Interviewer: What surface of the target does this binder cover?

Designer: A patch made mostly of loops, plus a little helix, on a wall-associated protein from Archangiaceae. The binder is a 71-residue minibinder that rests two helices against it.

Interviewer: The target sequence is: MSQALGSSEPPQCKGQQHHLISRRIAKGLSRHPTLKGLYEPRDPRLVSRAKDEQAHCGYQEWHRKVDEEVVNWLEQFPQATPKQFMDKLREIYSRPEMKARFPNGF

The starting design is: QSLREQREQQIAEMVQEFGEAMIDLMKKSPKKGARARRRTYPMFREMFGPKALRQFKRSMARRIREMKAAQ

Here is the predicted structure of the unmutated complex.
Amino acid sequence: MSQALGSSEPPQCKGQQHHLISRRIAKGLSRHPTLKGLYEPRDPRLVSRAKDEQAHCGYQEWHRKVDEEVVNWLEQFPQATPKQFMDKLREIYSRPEMKARFPNGF
Amino acid sequence: QSLREQREQQIAEMVQEFGEAMIDLMKKSPKKGARARRRTYPMFREMFGPKALRQFKRSMARRIREMKAAQ
């Protein structure tokens, strides 16, 4: 039985596989003029294995900031191409703190 | 480089990038690829005109043939 969101404690960590296309990013993509329909929520083509469960545990501040940055980027570049989108994701996941969390990239 | 040549180069780059992304999606799910293509064709026409759409359609036909031949 899953616990409701909004409890005083965060949900238990589940696994090490991180999906680069979060539901929040997928929502941004769904309204993007050129990228709509090319990617799905939790798209299995875009995953990265976290170093450990704690690196991926919960909806941490790093994850919220990545989601916000990608969504803002999509709004700034309404004619972005698939390569430009992938390059943006690669840039984010190449940052030192992100490489520490996801050492094998995607 | 003239404005016409710059636009033609931009169109060629869009054809390449969207074509590659579309084929990748079609390999994972032919049904989702078909839906994405139906959306992408009107987008190309709206943004780049009917000549660019014809160029994109020709590229997609070639890519689909190559994908099927490799299977």

What kind of evidence do we have?

Designer: The structures and the direction of every binding change are computed, and no measurement confirms them.

Interviewer: We begin with F18→T, in the binder's first helix. How does it fare?

Designer: It is predicted to bind worse than the start. F18 lies against the target's T34, L38, T81 and P82, while the threonine variant has no reliable placement. A small polar side chain probably cannot span that patch as the ring does.

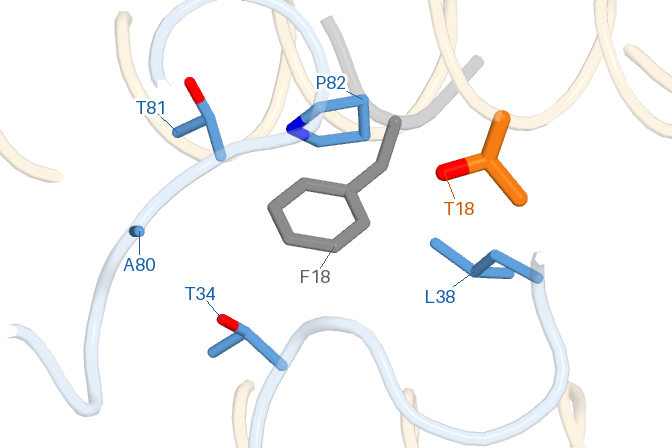
F18→T, with the old side chain gray, the new one orange, and target residues T34, L38, T81 and P82 blue. The close-ups each come from a single predicted structure, whose polar contacts are dashed; the text counts only contacts that most of the models share.

Interviewer: What about L25→M in the first helix, with R39→M in the second?

Designer: Predicted affinity is lower. Originally L25 meets the target's L38, and R39 its K36; where the methionines would sit is uncertain. Losing either leucine's branched shape or arginine's charge could matter, but this round cannot separate them.

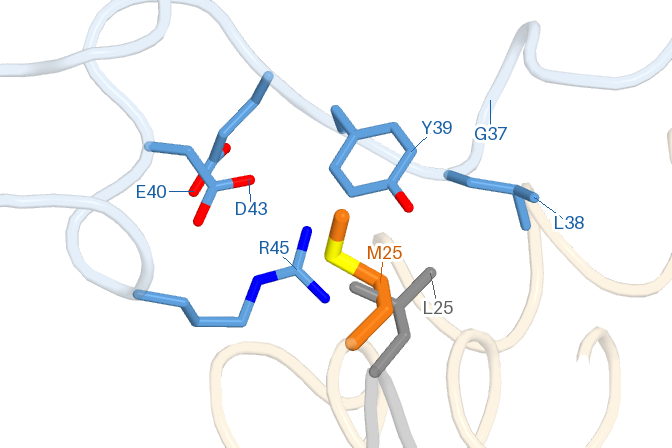
L25→M near target residues L38, E40 and R45.

Interviewer: And M14→R in the first helix, together with R39→K?

Designer: That pair ranks lower, so the start stays. M14 rests on the target's T81 and R39 on its K36, and neither new side chain is placed with confidence. Arginine brings charge to a nonpolar contact, while lysine keeps position 39 positive but shortens it. Either might be responsible.

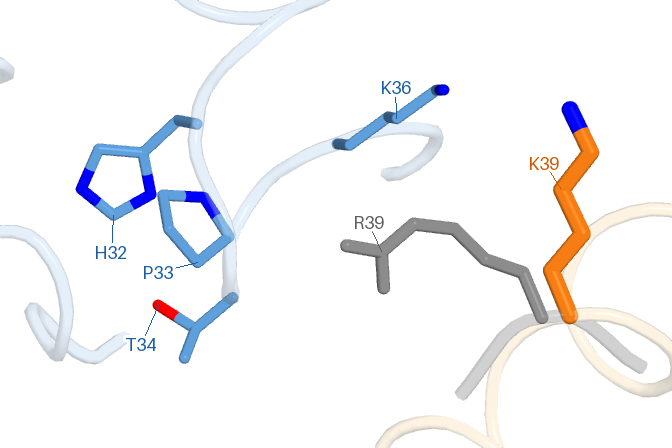
R39→K, overlaid on the earlier design's pose, beside target residues P33, T34 and K36.

Interviewer: How do E17→L and D24→L, both in the first helix, turn out?

Designer: They are expected to reduce affinity. E17 hydrogen-bonds to the target's T81 and leans on its K83, while D24 forms a salt bridge with its R45. Leucine side chains can make neither polar bond, but without a dependable model of the pair, the cause remains open.

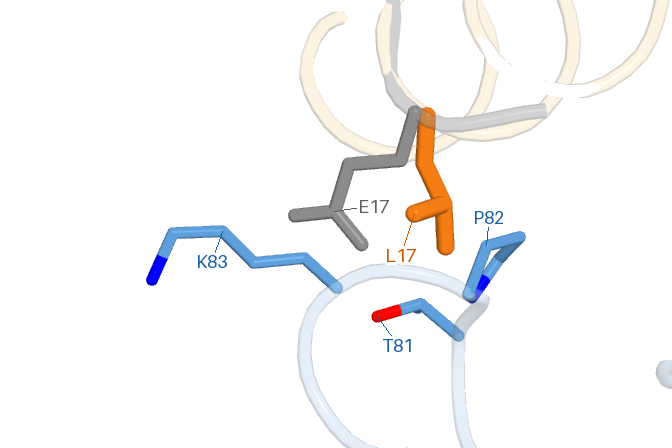
E17→L, overlaid on the earlier pose, with target residues T81, P82 and K83.

Interviewer: Next is M47→V, in the second helix.

Designer: This is predicted to bind better and becomes the current lead. Valine touches the same target residues as methionine, T34 and Q79, so the contacts alone don't explain the gain. Perhaps a shorter, stiffer side chain gives up less freedom on binding.

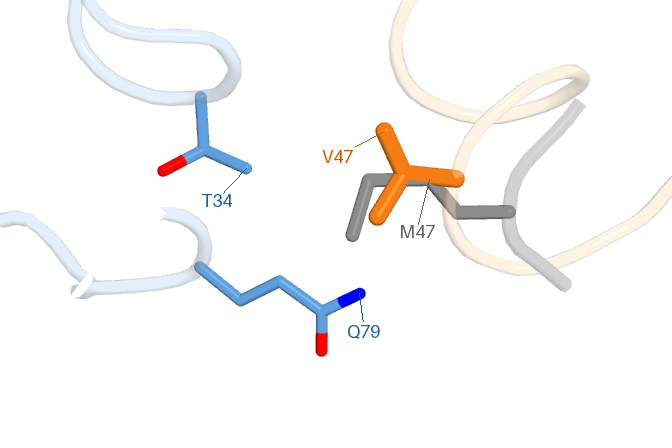
M47→V beside target residues T34 and Q79.

Interviewer: With V47 carried forward, what does L25→Q do?

Designer: Predicted affinity is far lower. In the current lead, L25 lies against the target's R45, whereas the glutamine variant finds no clear position. Arginine has a hydrocarbon stretch below its charged tip, which plausibly suits leucine better than a polar amide.

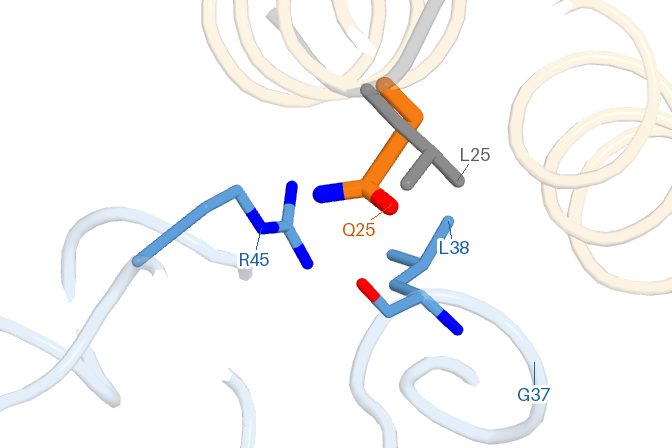
L25→Q, overlaid on the earlier pose, with target residues G37, L38 and R45.

Interviewer: And L25→W at the same position?

Designer: It ranks far lower. Leucine's contact with target R45 gives way to an uncertain arrangement. Tryptophan is largely nonpolar but much bulkier, so together with glutamine it suggests that this site cares about shape as well as polarity.

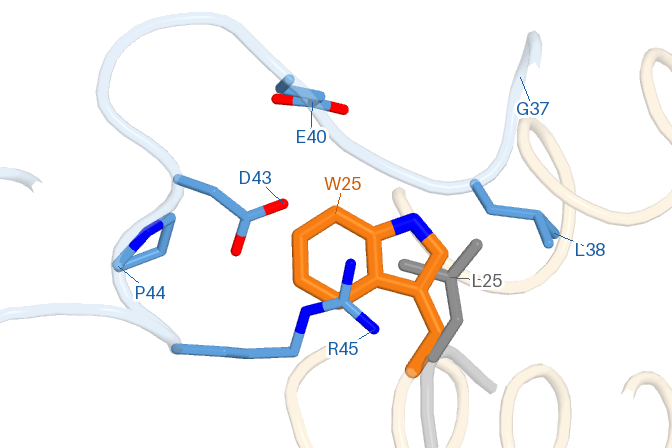
L25→W among target residues L38, P44 and R45.

Interviewer: What happens with K32→Y, in the second helix?

Designer: The variant is predicted to bind worse. K32 only grazes the target's E40 here, and tyrosine cannot be placed reliably. A positive charge near that glutamate may help even without close contact.

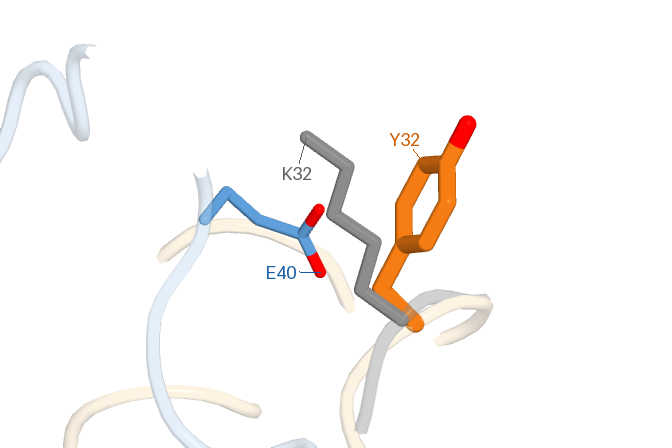
K32→Y, overlaid on the earlier pose, near target residue E40.

Interviewer: This round combines E17→A with S29→K, in the loop between the binder's two helices. What is the result?

Designer: It is expected to enhance affinity greatly, and both replacements join the current lead. S29 has no steady target contact, but K29 lies against the target's E40 and forms a salt bridge with it. A17 gives up glutamate's hydrogen bond to target T81 and only brushes T81, P82 and K83, while the binder's M14 loses its packing against T81. The new charge pair is an appealing explanation, though neither replacement is tested alone.

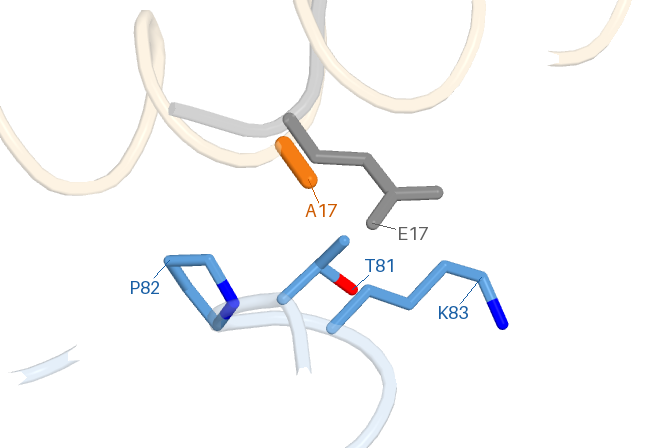
E17→A beside target residues T81, P82 and K83.

Interviewer: How about K28→V, at the end of the first helix?

Designer: It ranks higher and is carried forward. Both side chains lie against the target's R45, so the partner is unchanged. The likely difference is that valine offers a nonpolar surface without putting one positive charge beside another.

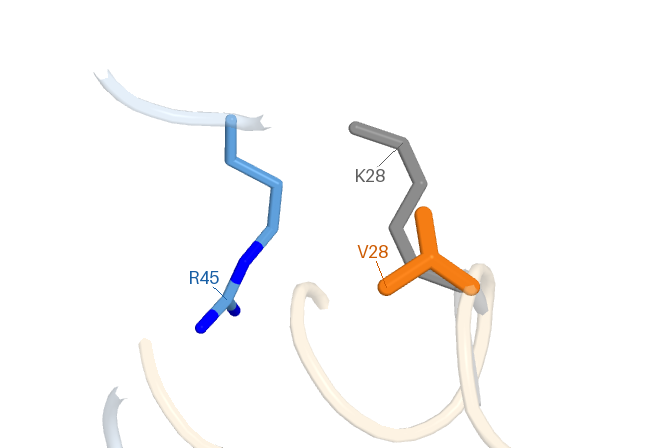
K28→V beside target residue R45.

Interviewer: Now M14→A together with V47→I.

Designer: Predicted affinity is much lower. Beforehand, M14 just skims the target's T81, and V47 sits against its T34 and Q79; afterward there is no trustworthy arrangement. One replacement removes bulk and the other adds it, and this pair cannot tell us which matters.

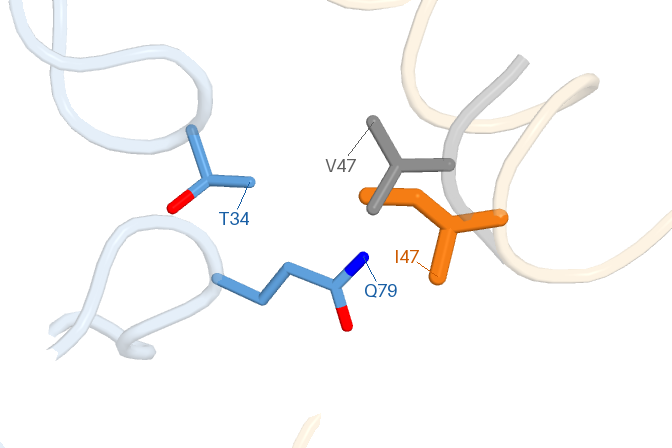
V47→I, overlaid on the earlier pose, with target residues T34 and Q79.

Interviewer: Then what does M14→A do alone?

Designer: It is predicted to bind far worse, so a large loss needs no help from isoleucine. Methionine's faint contact with target T81 doesn't explain this, and alanine's position is unresolved. M14 might support the binder's own fold, but that is conjecture.

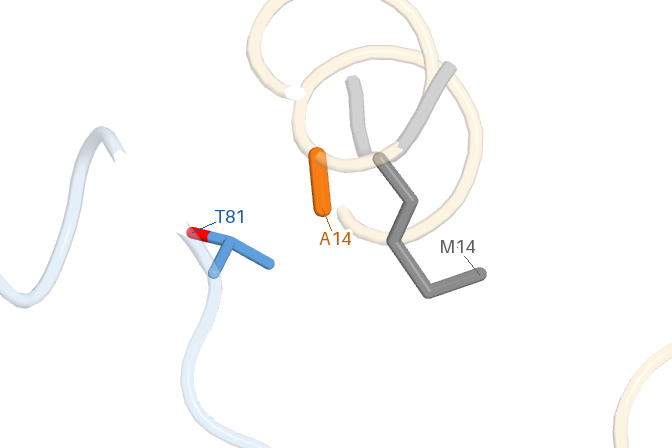
M14→A, overlaid on the earlier pose, near target residue T81.

Interviewer: What about A17→G with K32→G?

Designer: The pair ranks far below the current lead. In that lead, A17 lightly touches the target's T81, P82 and K83, and K32 has a salt bridge with its E40. The variant has no settled placement. Glycine cannot make that bridge and may loosen either helix, so the loss cannot be assigned to one position.

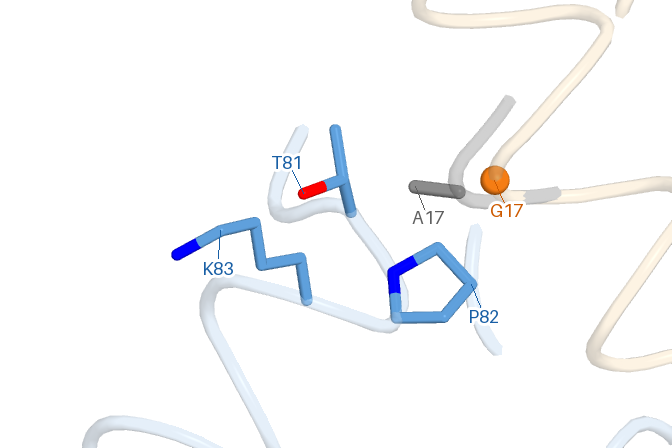
A17→G beside target residues T81, P82 and K83.

Interviewer: Back in the binder's loop, how does K29→R compare?

Designer: Predicted affinity is essentially unchanged, and lysine stays. At this stage K29 simply rests against the target's E40, whereas arginine forms a salt bridge with it. Both are long and positive, which may matter more than the exact geometry.

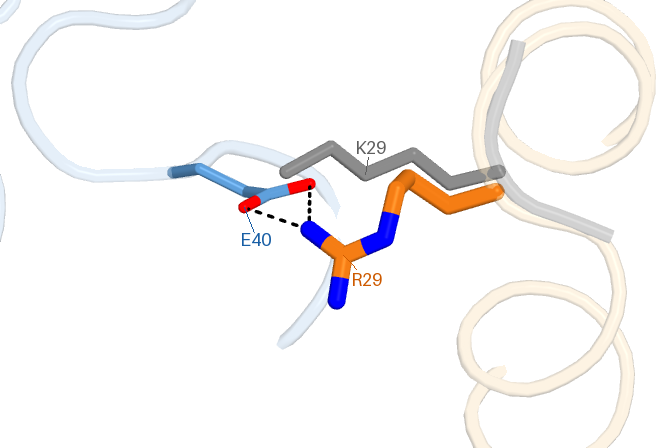
K29→R beside target residue E40.

Interviewer: And F18→E combined with V28→D?

Designer: They are expected to reduce affinity sharply. F18 covers the target's T34, L38, T81 and P82, V28 meets its R45, and neither acid can be located with confidence. Burying a charge in place of the ring is probably costly, in keeping with the threonine result, but aspartate's share is unknown.

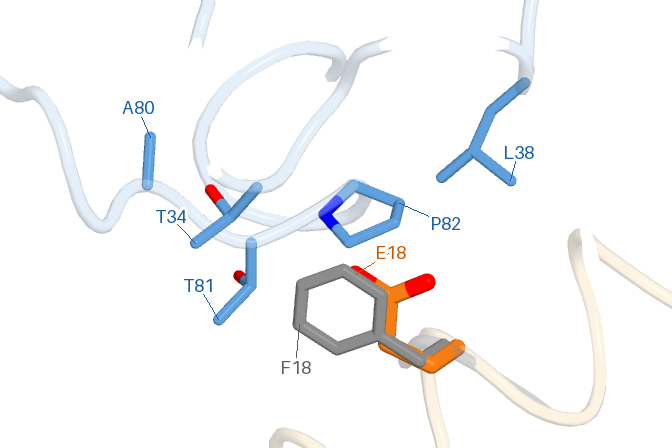
F18→E, overlaid on the earlier pose, with target residues T34, L38, T81 and P82.

Interviewer: What does D24→G do in the first helix?

Designer: It is predicted to bind better and becomes the current lead. The salt bridge to the target's R45 disappears, and glycine hardly reaches that residue. However, the binder's A21 gains a backbone hydrogen bond to R45, and its A17 settles against the target's P82 and K83. Removing the side chain may let the helix sit closer, which leucine in the earlier pair would not have allowed.

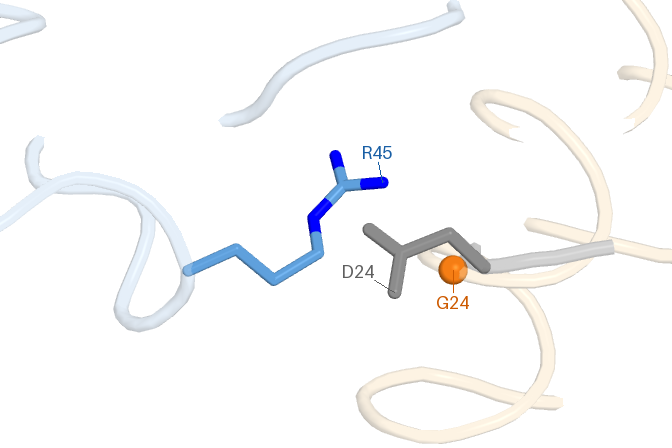
D24→G beside target residue R45.

Interviewer: How does F48→Y, in the second helix, fare?

Designer: It ranks about level, so phenylalanine stays. F48 lies against the target's T34, while tyrosine instead hydrogen-bonds to the backbone of its Q79. The exchange appears to be roughly even.

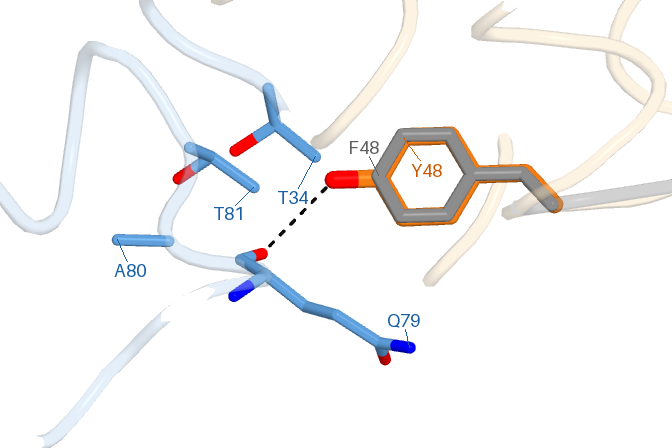
F48→Y near target residues T34, Q79, A80 and T81.

Interviewer: Which design comes out best overall?

Designer: The one carrying E17→A, D24→G, K28→V, S29→K and M47→V. It is predicted to bind far better than the start, and its interface is modelled with confidence.

Its sequence is: QSLREQREQQIAEMVQAFGEAMIGLMKVKPKKGARARRRTYPMFREVFGPKALRQFKRSMARRIREMKAAQ

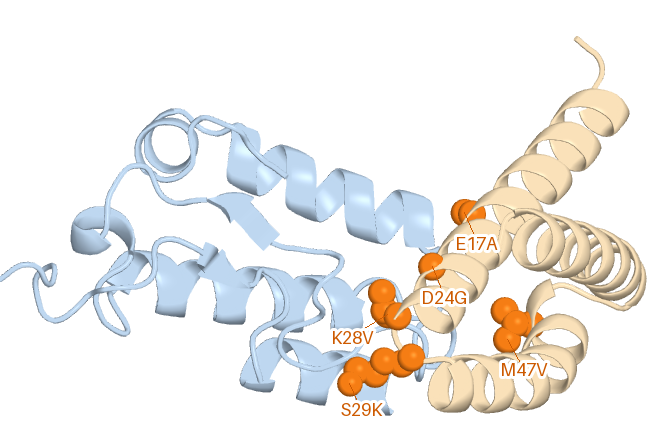
The whole final complex, with the target pale blue, the binder pale orange, and side chains that differ from the start as orange spheres.

Interviewer: So what does this target want from a binder?

Designer: The predictions favor a nonpolar center. The binder's aromatic F18 spans the target's T34, L38, T81 and P82, its M22 meets target L38, and its medium-sized L25 touches target L38 and R45. From the second helix, M43, F48 and a compact V47 gather around the target's T34, while R39 lies against its K36.

Around the target's R45, they favor valine at binder position 28 and glycine at 24, with a backbone hydrogen bond from A21. Near its E40, they favor long, positive side chains at binder positions 29 and 32. Alanine at 17 fits against the target's P82 and K83, though its benefit is never separated from that of K29.

They argue against a small polar residue at binder position 18, a polar or oversized one at 25, tyrosine at 32, and trimming M14 to alanine, however slight its contact looks. Nor do they reward every polar bond: the extra ones at 29 and 48 leave the ranking level, while the design that gives up its salt bridge at 24 for glycine ranks higher.